Mutating a minibinder against a GFA family protein from Phenylobacterium

The binder covers the exposed edge of a beta strand on a GFA family protein from Phenylobacterium, together with a neighbouring hydrophobic patch, a cysteine-bearing loop and the N-terminal tail. Every structure and binding outcome here comes from prediction, and none has been measured.

Target sequence: MSEPANVRVCHCRLCQRWTGAPFFARAIFLAETFEWSGETTSAETSPRIVRRSCARCGTPLFACPNDPPARIGVAIATCDDRDALTPTVHIWTSAKVGWLSLDDGLDQDLETYVARPPRS

Starting binder, 67 residues: MAKVSDEEWREIVRKAKEKAERLNATFFRLREPDGLGSIHIFDPRRPRRRIVLIGMPAEEALRRLDA

Predicted complex (target, then binder):
Amino acid sequence: MSEPANVRVCHCRLCQRWTGAPFFARAIFLAETFEWSGETTSAETSPRIVRRSCARCGTPLFACPNDPPARIGVAIATCDDRDALTPTVHIWTSAKVGWLSLDDGLDQDLETYVARPPRS
Amino acid sequence: MAKVSDEEWREIVRKAKEKAERLNATFFRLREPDGLGSIHIFDPRRPRRRIVLIGMPAEEALRRLDA
Repeated sequence: MSEPANVRVCHCRLCQRWTGAPFFARAIFLAETFEWSGETTSAETSPRIVRRSCARCGTPLFACPNDPPARIGVAIATCDDRDALTPTVHIWTSAKVGWLSLDDGLDQDLETYVARPPRS
Repeated sequence: MAKVSDEEWREIVRKAKEKAERLNATFFRLREPDGLGSIHIFDPRRPRRRIVLIGMPAEEALRRLDA
């Protein structure tokens, strides 16, 4: 069974602007190879990461570093089983909207993801 | 937890690409270590036709693609 390496909620301003939402939840997969096709648009947000959306409806789909092997972030809101993709951490909480309180007990990383030991 | 062989993976990918083309949908797939992977077909016109093949045996994945 394939499981993501982690699921995270990103509060950074780039994710906020890309999605139009106050945060972006994504499942991180460690990909040896990655392939996509179909009509997408790209967001030129940094030289290292390409964010792609469906060109037909605008839905954010995934975030991909330029070269494999890669950490691919798959938007969980597009998955039918989205409730099973449970976040373990909030990242970039330094840019979190001020009206949102995080009382879920999850780890909070002020900026980028902080690596941590596996729980089991 | 089912892992898929490279042969099974190639067949699943081939069928998923064919289905995505017929649906005029966006396709993406990730091959992961230890024989794991995921396949995603996103059709923006039909929310109930969003096919995500994660964490299942090859025979189940193929069955869903034939549906």

The binder's first strand pairs with the target's edge through backbone hydrogen bonds from F27, R29 and R31. Between them, binder F28 and L30 reach into the hydrophobic patch, while binder F42 and P44 rest against the cysteine-bearing loop. Each variant is built on, and compared with, the best design so far, called the working design.

Carrying F27W+L30Y, the binder is predicted to be much weaker than the starting design. Binder F27 originally pairs with target S37, and L30 sits among target F29, A31, F34 and I72. The variant cannot be placed reliably. A bulky, polar-tipped tyrosine may fit that patch poorly, though the tryptophan could also be responsible.

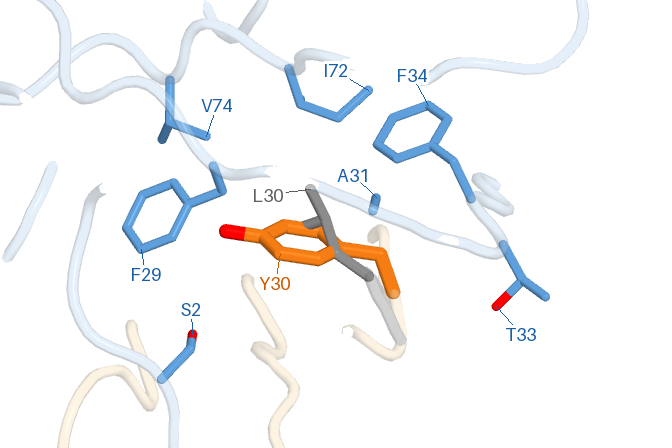
L30Y beside target F29, A31, F34 and I72, with the old side chain gray, the new one orange and target residues blue. Dashes in these pictures mark polar contacts in a single prediction; the text counts only contacts that most of the models share.

With P33K+P44V, predicted affinity falls. Binder K33 lies against target E32 as the proline does, while V44 keeps target R56 and C57 but loses C54. The salt bridge from binder K17 to target E35 also disappears. Proline restricts the backbone, so either replacement may loosen a useful shape.

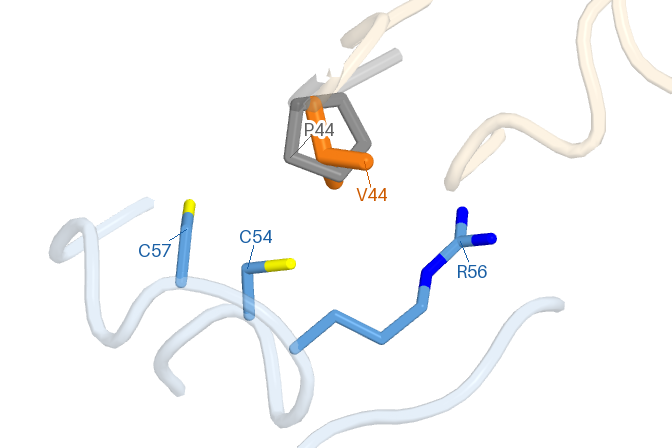
P44V beside target C54, R56 and C57.

The L30I+R45Q form is predicted to grip the target more tightly, and becomes the working design. Binder I30 meets the same target residues as leucine, with a beta-branched side chain that generally suits strands. Q45 still touches target R56 but no longer puts a positive charge beside it. Either mutation could explain the gain, which comes despite a lost hydrogen bond from binder R50 to the backbone of target T78.

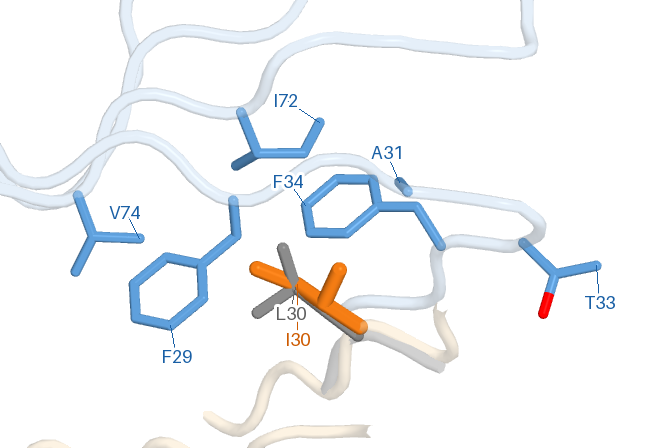
L30I among target F29, A31, F34 and I72.

As for A25S+G37N, modelled binding is far looser. In the working design, A25 only grazes target S37 and G38, whereas G37 hydrogen-bonds through its backbone to target S2. No dependable arrangement emerges for the variant. The target's tail may need the room that glycine leaves, although the serine's effect cannot be separated.

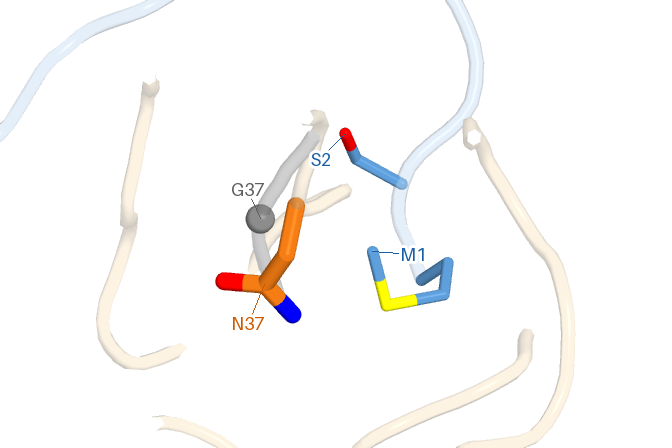
G37N near target M1 and S2, with the variant laid onto the working design's pose.

For the F27Y+R49K variant, computed affinity drops. Binder Y27 preserves the backbone pairing with target S37, and K49 remains peripheral, brushing target T78 as well as D80. Elsewhere, binder R29 loses its hydrogen bonds to target T33, and Q45 leaves target R56. The contacts at the mutated positions do not explain these losses.

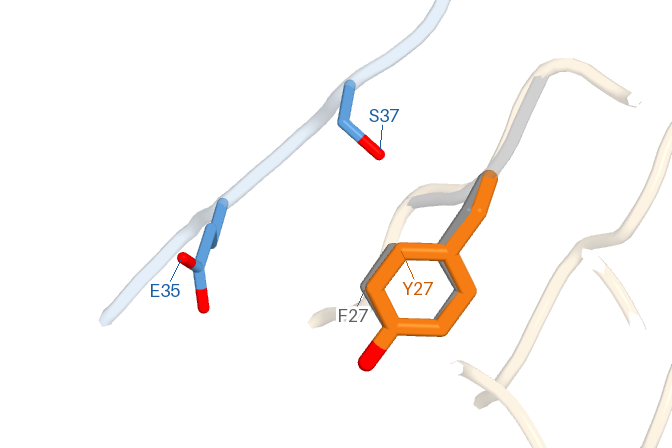
F27Y beside target E35 and S37.

Carrying R29F+L53N, the binder is expected to be much weaker. Binder R29 hydrogen-bonds to target T33 and forms a salt bridge with target E35. Phenylalanine keeps the backbone pairing and packing with E35 but cannot supply those polar side-chain interactions. N53 touches target M1 more than leucine does, yet binder A2 and G37 lose their backbone pairing with the tail.

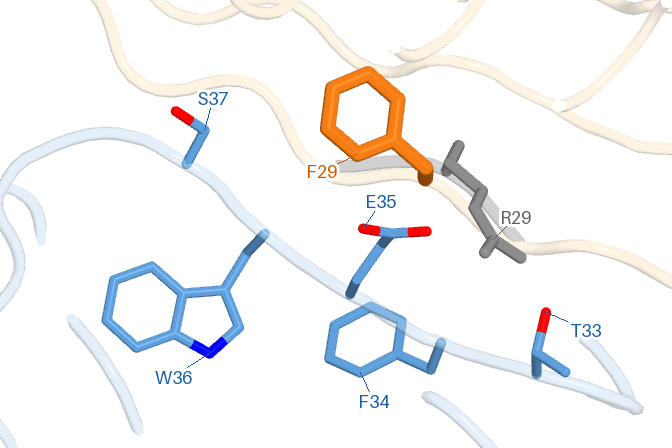
R29F beside target T33, E35 and S37.

With P44I+M56P, predicted affinity falls sharply. Like valine before it, binder I44 retains target R56 and C57 but misses C54. Binder M56 lies against target M1 and pairs with its backbone, whereas P56 makes no lasting contact. Proline lacks an amide hydrogen, which may disrupt this pairing. Binder A2 and L36 also lose contacts with the tail.

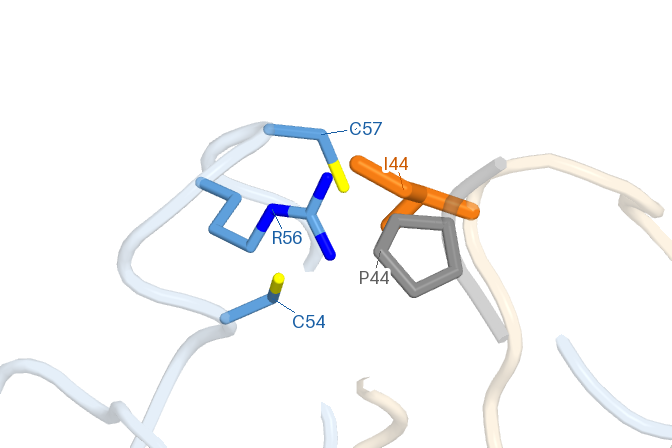
P44I beside target C54, R56 and C57.

The T26F+R29K form is predicted to hold the target far less tightly, and its position on the target is uncertain. Binder T26 normally rests on target L61, where a phenyl ring may be too large. Lysine preserves the charge of binder R29, but may not reproduce the way arginine spans target T33 and E35.

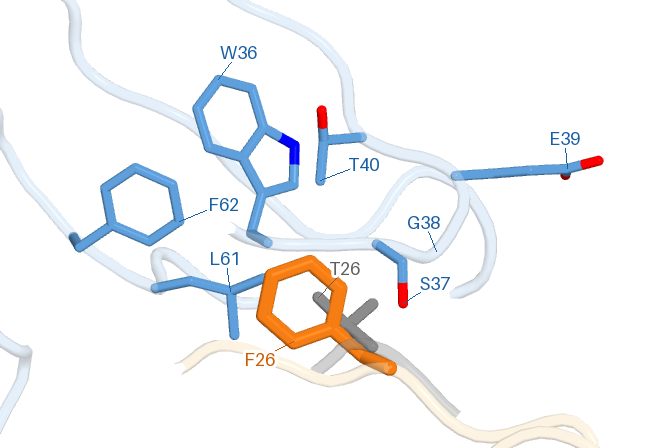
T26F near target W36, T40, L61 and F62.

As for R31E+I39M, computed binding is much looser, with no trustworthy complex to inspect. Beforehand, binder R31 pairs through its backbone with target E32 and T33, and I39 only skims target M1. A new negative charge near target E32 could be unfavorable, but the earlier contacts do not establish a cause.

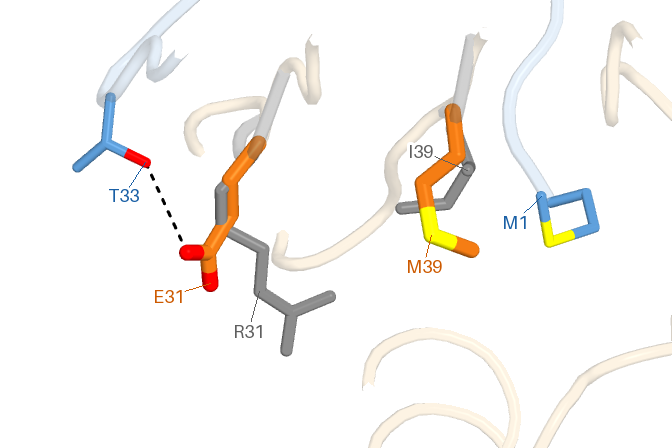
R31E and I39M with target M1 and T33.

For the N24Y+R31H variant, predicted affinity drops steeply. The backbone hydrogen bond from binder N24 to target R56 gives way to simple packing by tyrosine. H31 maintains the strand pairing, but nearby binder R29 loses its hydrogen bonds to target T33. Added contact between binder F27 and target E35 apparently does not compensate.

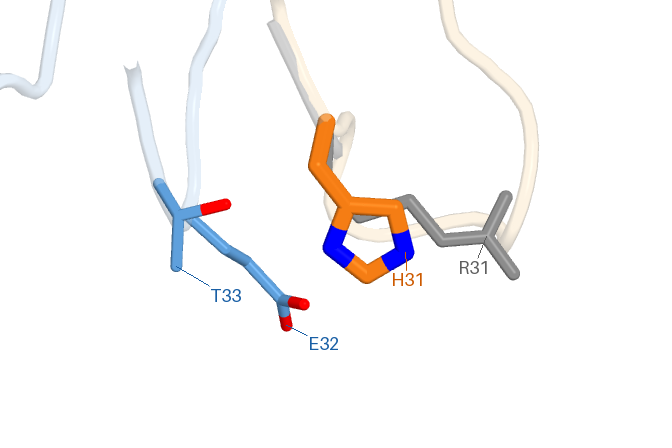
R31H beside target E32 and T33.

Carrying F27H+F28I, the binder is modelled as much weaker. Binder H27 keeps the backbone bond to target S37 and adds packing there. F28 reaches target F34, W36, F62 and V74, while the smaller isoleucine reaches only F34 and F62, suggesting an underfilled patch. The salt bridge between binder K17 and target E35 is also lost.

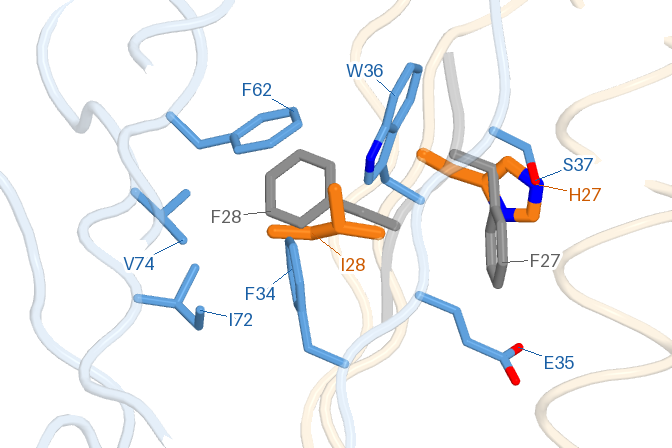
F28I and F27H with target F34, W36, S37, F62 and V74.

With I12V+E32K, expected affinity falls a long way, and the binder finds no convincing placement. In the working design, I12 hardly reaches target M1, while binder E32 hydrogen-bonds to target S2 and leans on target L30. The charge reversal seems the likelier cause, though shortening a helix residue could disturb the binder's own fold.

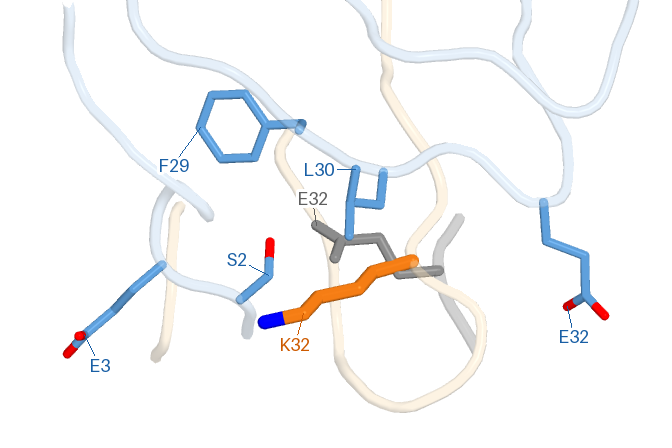
E32K near target S2, F29 and L30, with the variant laid onto the working design's pose.

The I30L+R49K form is predicted to grip less tightly. Binder L30 touches the same target residues as isoleucine, and K49, like arginine, just brushes target D80. Binder R29 loses its bond to the backbone of target T33. This fits a preference for isoleucine, but R49K also appears in an earlier weaker variant and may contribute.

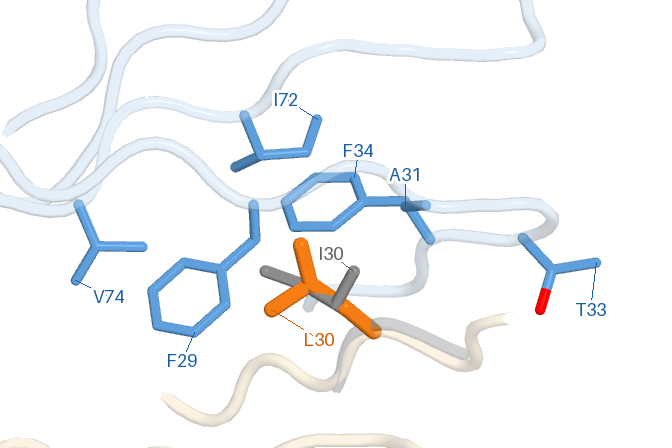
I30L among target F29, A31, F34 and I72.

As for F27Y+H40P, predicted binding is far looser, and no reliable complex forms. Binder H40 ordinarily lies against target F29 and V74. Since Y27 can preserve the pairing with target S37, as seen earlier, suspicion falls on the proline, which removes the histidine ring and may break the binder's second strand.

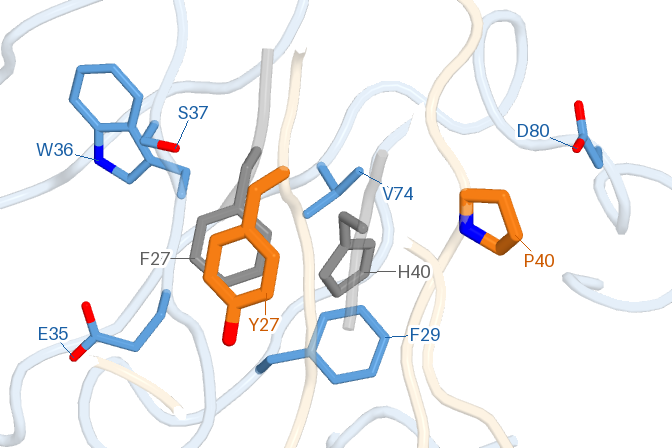
F27Y and H40P with target F29, E35, S37 and V74.

For the I12V+L36M variant, modelled affinity declines. Binder V12 gives up isoleucine's faint contact with target M1, while M36 touches target S2 as leucine does. The other losses are indirect and may reflect a shift in seating: binder E32 leaves target L30, V52 leaves target C79, and R50 loses its backbone bond to target D80.

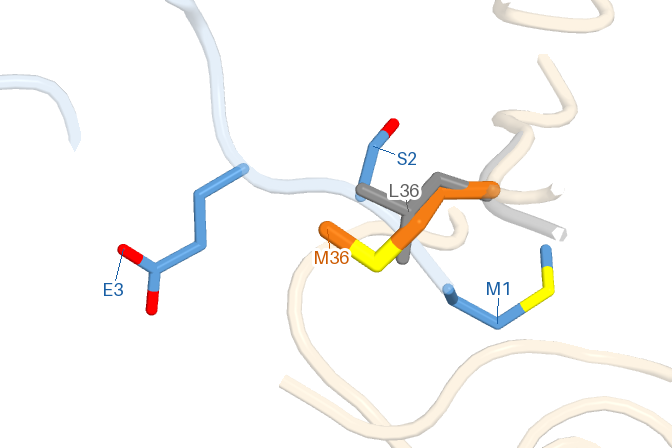
L36M beside target M1, S2 and E3.

Carrying Q45K+V52G, the binder is predicted to be about as strong as the working design, which is retained. Binder K45 replaces glutamine's packing on target R56 with a nearby like charge, and G52 loses valine's contact with target C79. Both look unfavorable, so the level outcome suggests some tolerance at these positions and cautions against crediting the earlier gain to charge removal alone.

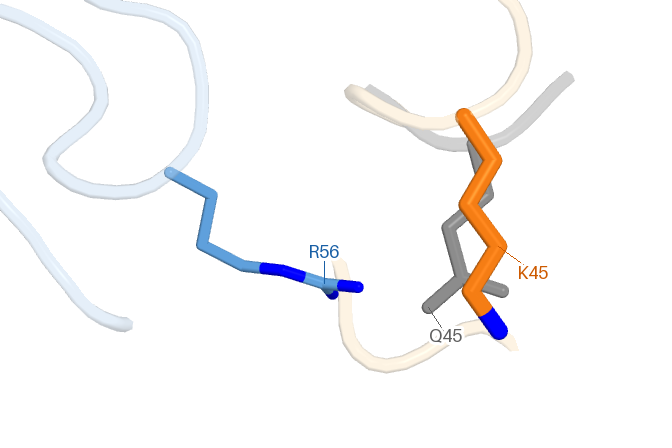
Q45K beside target R56.

With I30F+F42M, computed affinity falls heavily, leaving no credible bound arrangement. Binder I30 normally fits among target F29, A31, F34 and I72, while F42 covers target C54, C57, T59 and L61. The result echoes the tyrosine variant at binder position 30 and suggests crowding, though losing the ring at position 42 may matter too.

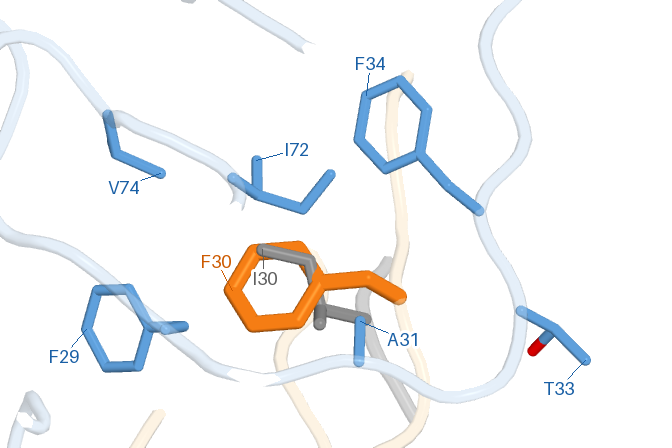
I30F among target F29, A31, F34 and I72.

The I51L+V52S form is predicted to hold the target more tightly, and becomes the working design. Binder S52 keeps the contact with target C79 and adds a backbone hydrogen bond to target D80, as binder R50 loses its own. L51 grazes that aspartate, where isoleucine has no stable contact. Binder I39 and I54 also settle against target M1 and L85, respectively, although Q45 and R50 lose some packing. Together the mutations may seat the third strand better.

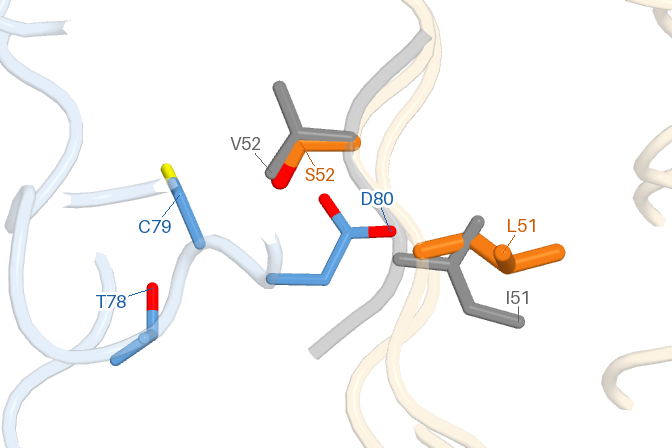
V52S and I51L beside target T78, C79 and D80.

As for E32M+L36Y, modelled binding is much looser. Binder M32 still lies against target F29 and L30 but lacks glutamate's hydrogen bond to target S2, while Y36 keeps leucine's contact with that serine. Binder K17 and R29 also lose their polar links to target E35 and T33, respectively, suggesting a disturbance that spreads along the paired strands.

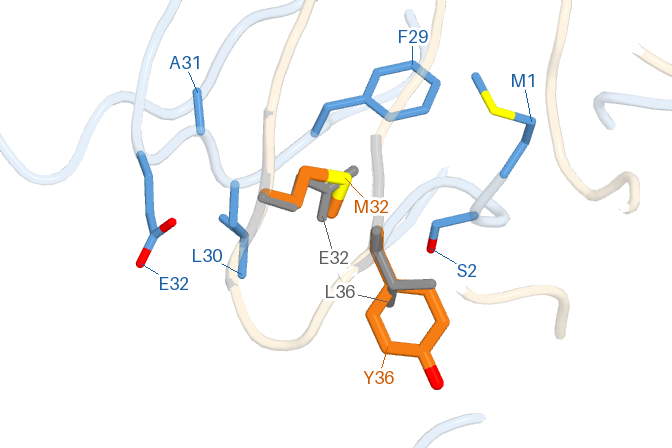
E32M and L36Y with target S2, F29 and L30.

The best design overall carries L30I+R45Q+I51L+V52S. It is predicted to bind far better than the start, and its interface is modelled with confidence.

Final sequence: MAKVSDEEWREIVRKAKEKAERLNATFFRIREPDGLGSIHIFDPQRPRRRLSLIGMPAEEALRRLDA

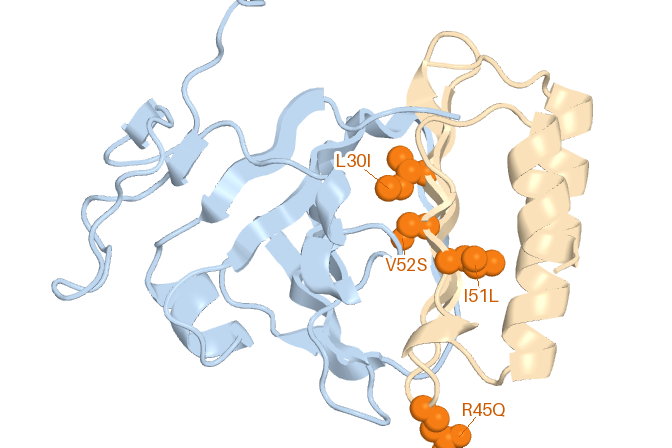
The whole final complex, with the target pale blue, the binder pale orange and the side chains that differ from the start as orange spheres.

The predictions favor a binder that pairs its backbone at positions 27, 29 and 31 with the target's exposed strand and fills the adjoining hydrophobic patch, using phenylalanine at 28 and a compact aliphatic residue, probably isoleucine, at 30. Binder R29 and K17 complement target E35, and binder F42 and P44 cover the cysteine-bearing loop. The target's tail is held by binder E32 and the backbones of A2, G37, G55 and M56. At the margin, the favored binder has a neutral Q45, and L51 with S52 near target C79 and D80.

Because the mutations come in pairs, individual preferences remain inferences. With that limit, the predictions argue against aromatic rings at binder position 30, a smaller side chain at 28, replacing R29, R31, E32, G37 or P44, and introducing proline into the second strand or where the backbone pairs with the target's tail.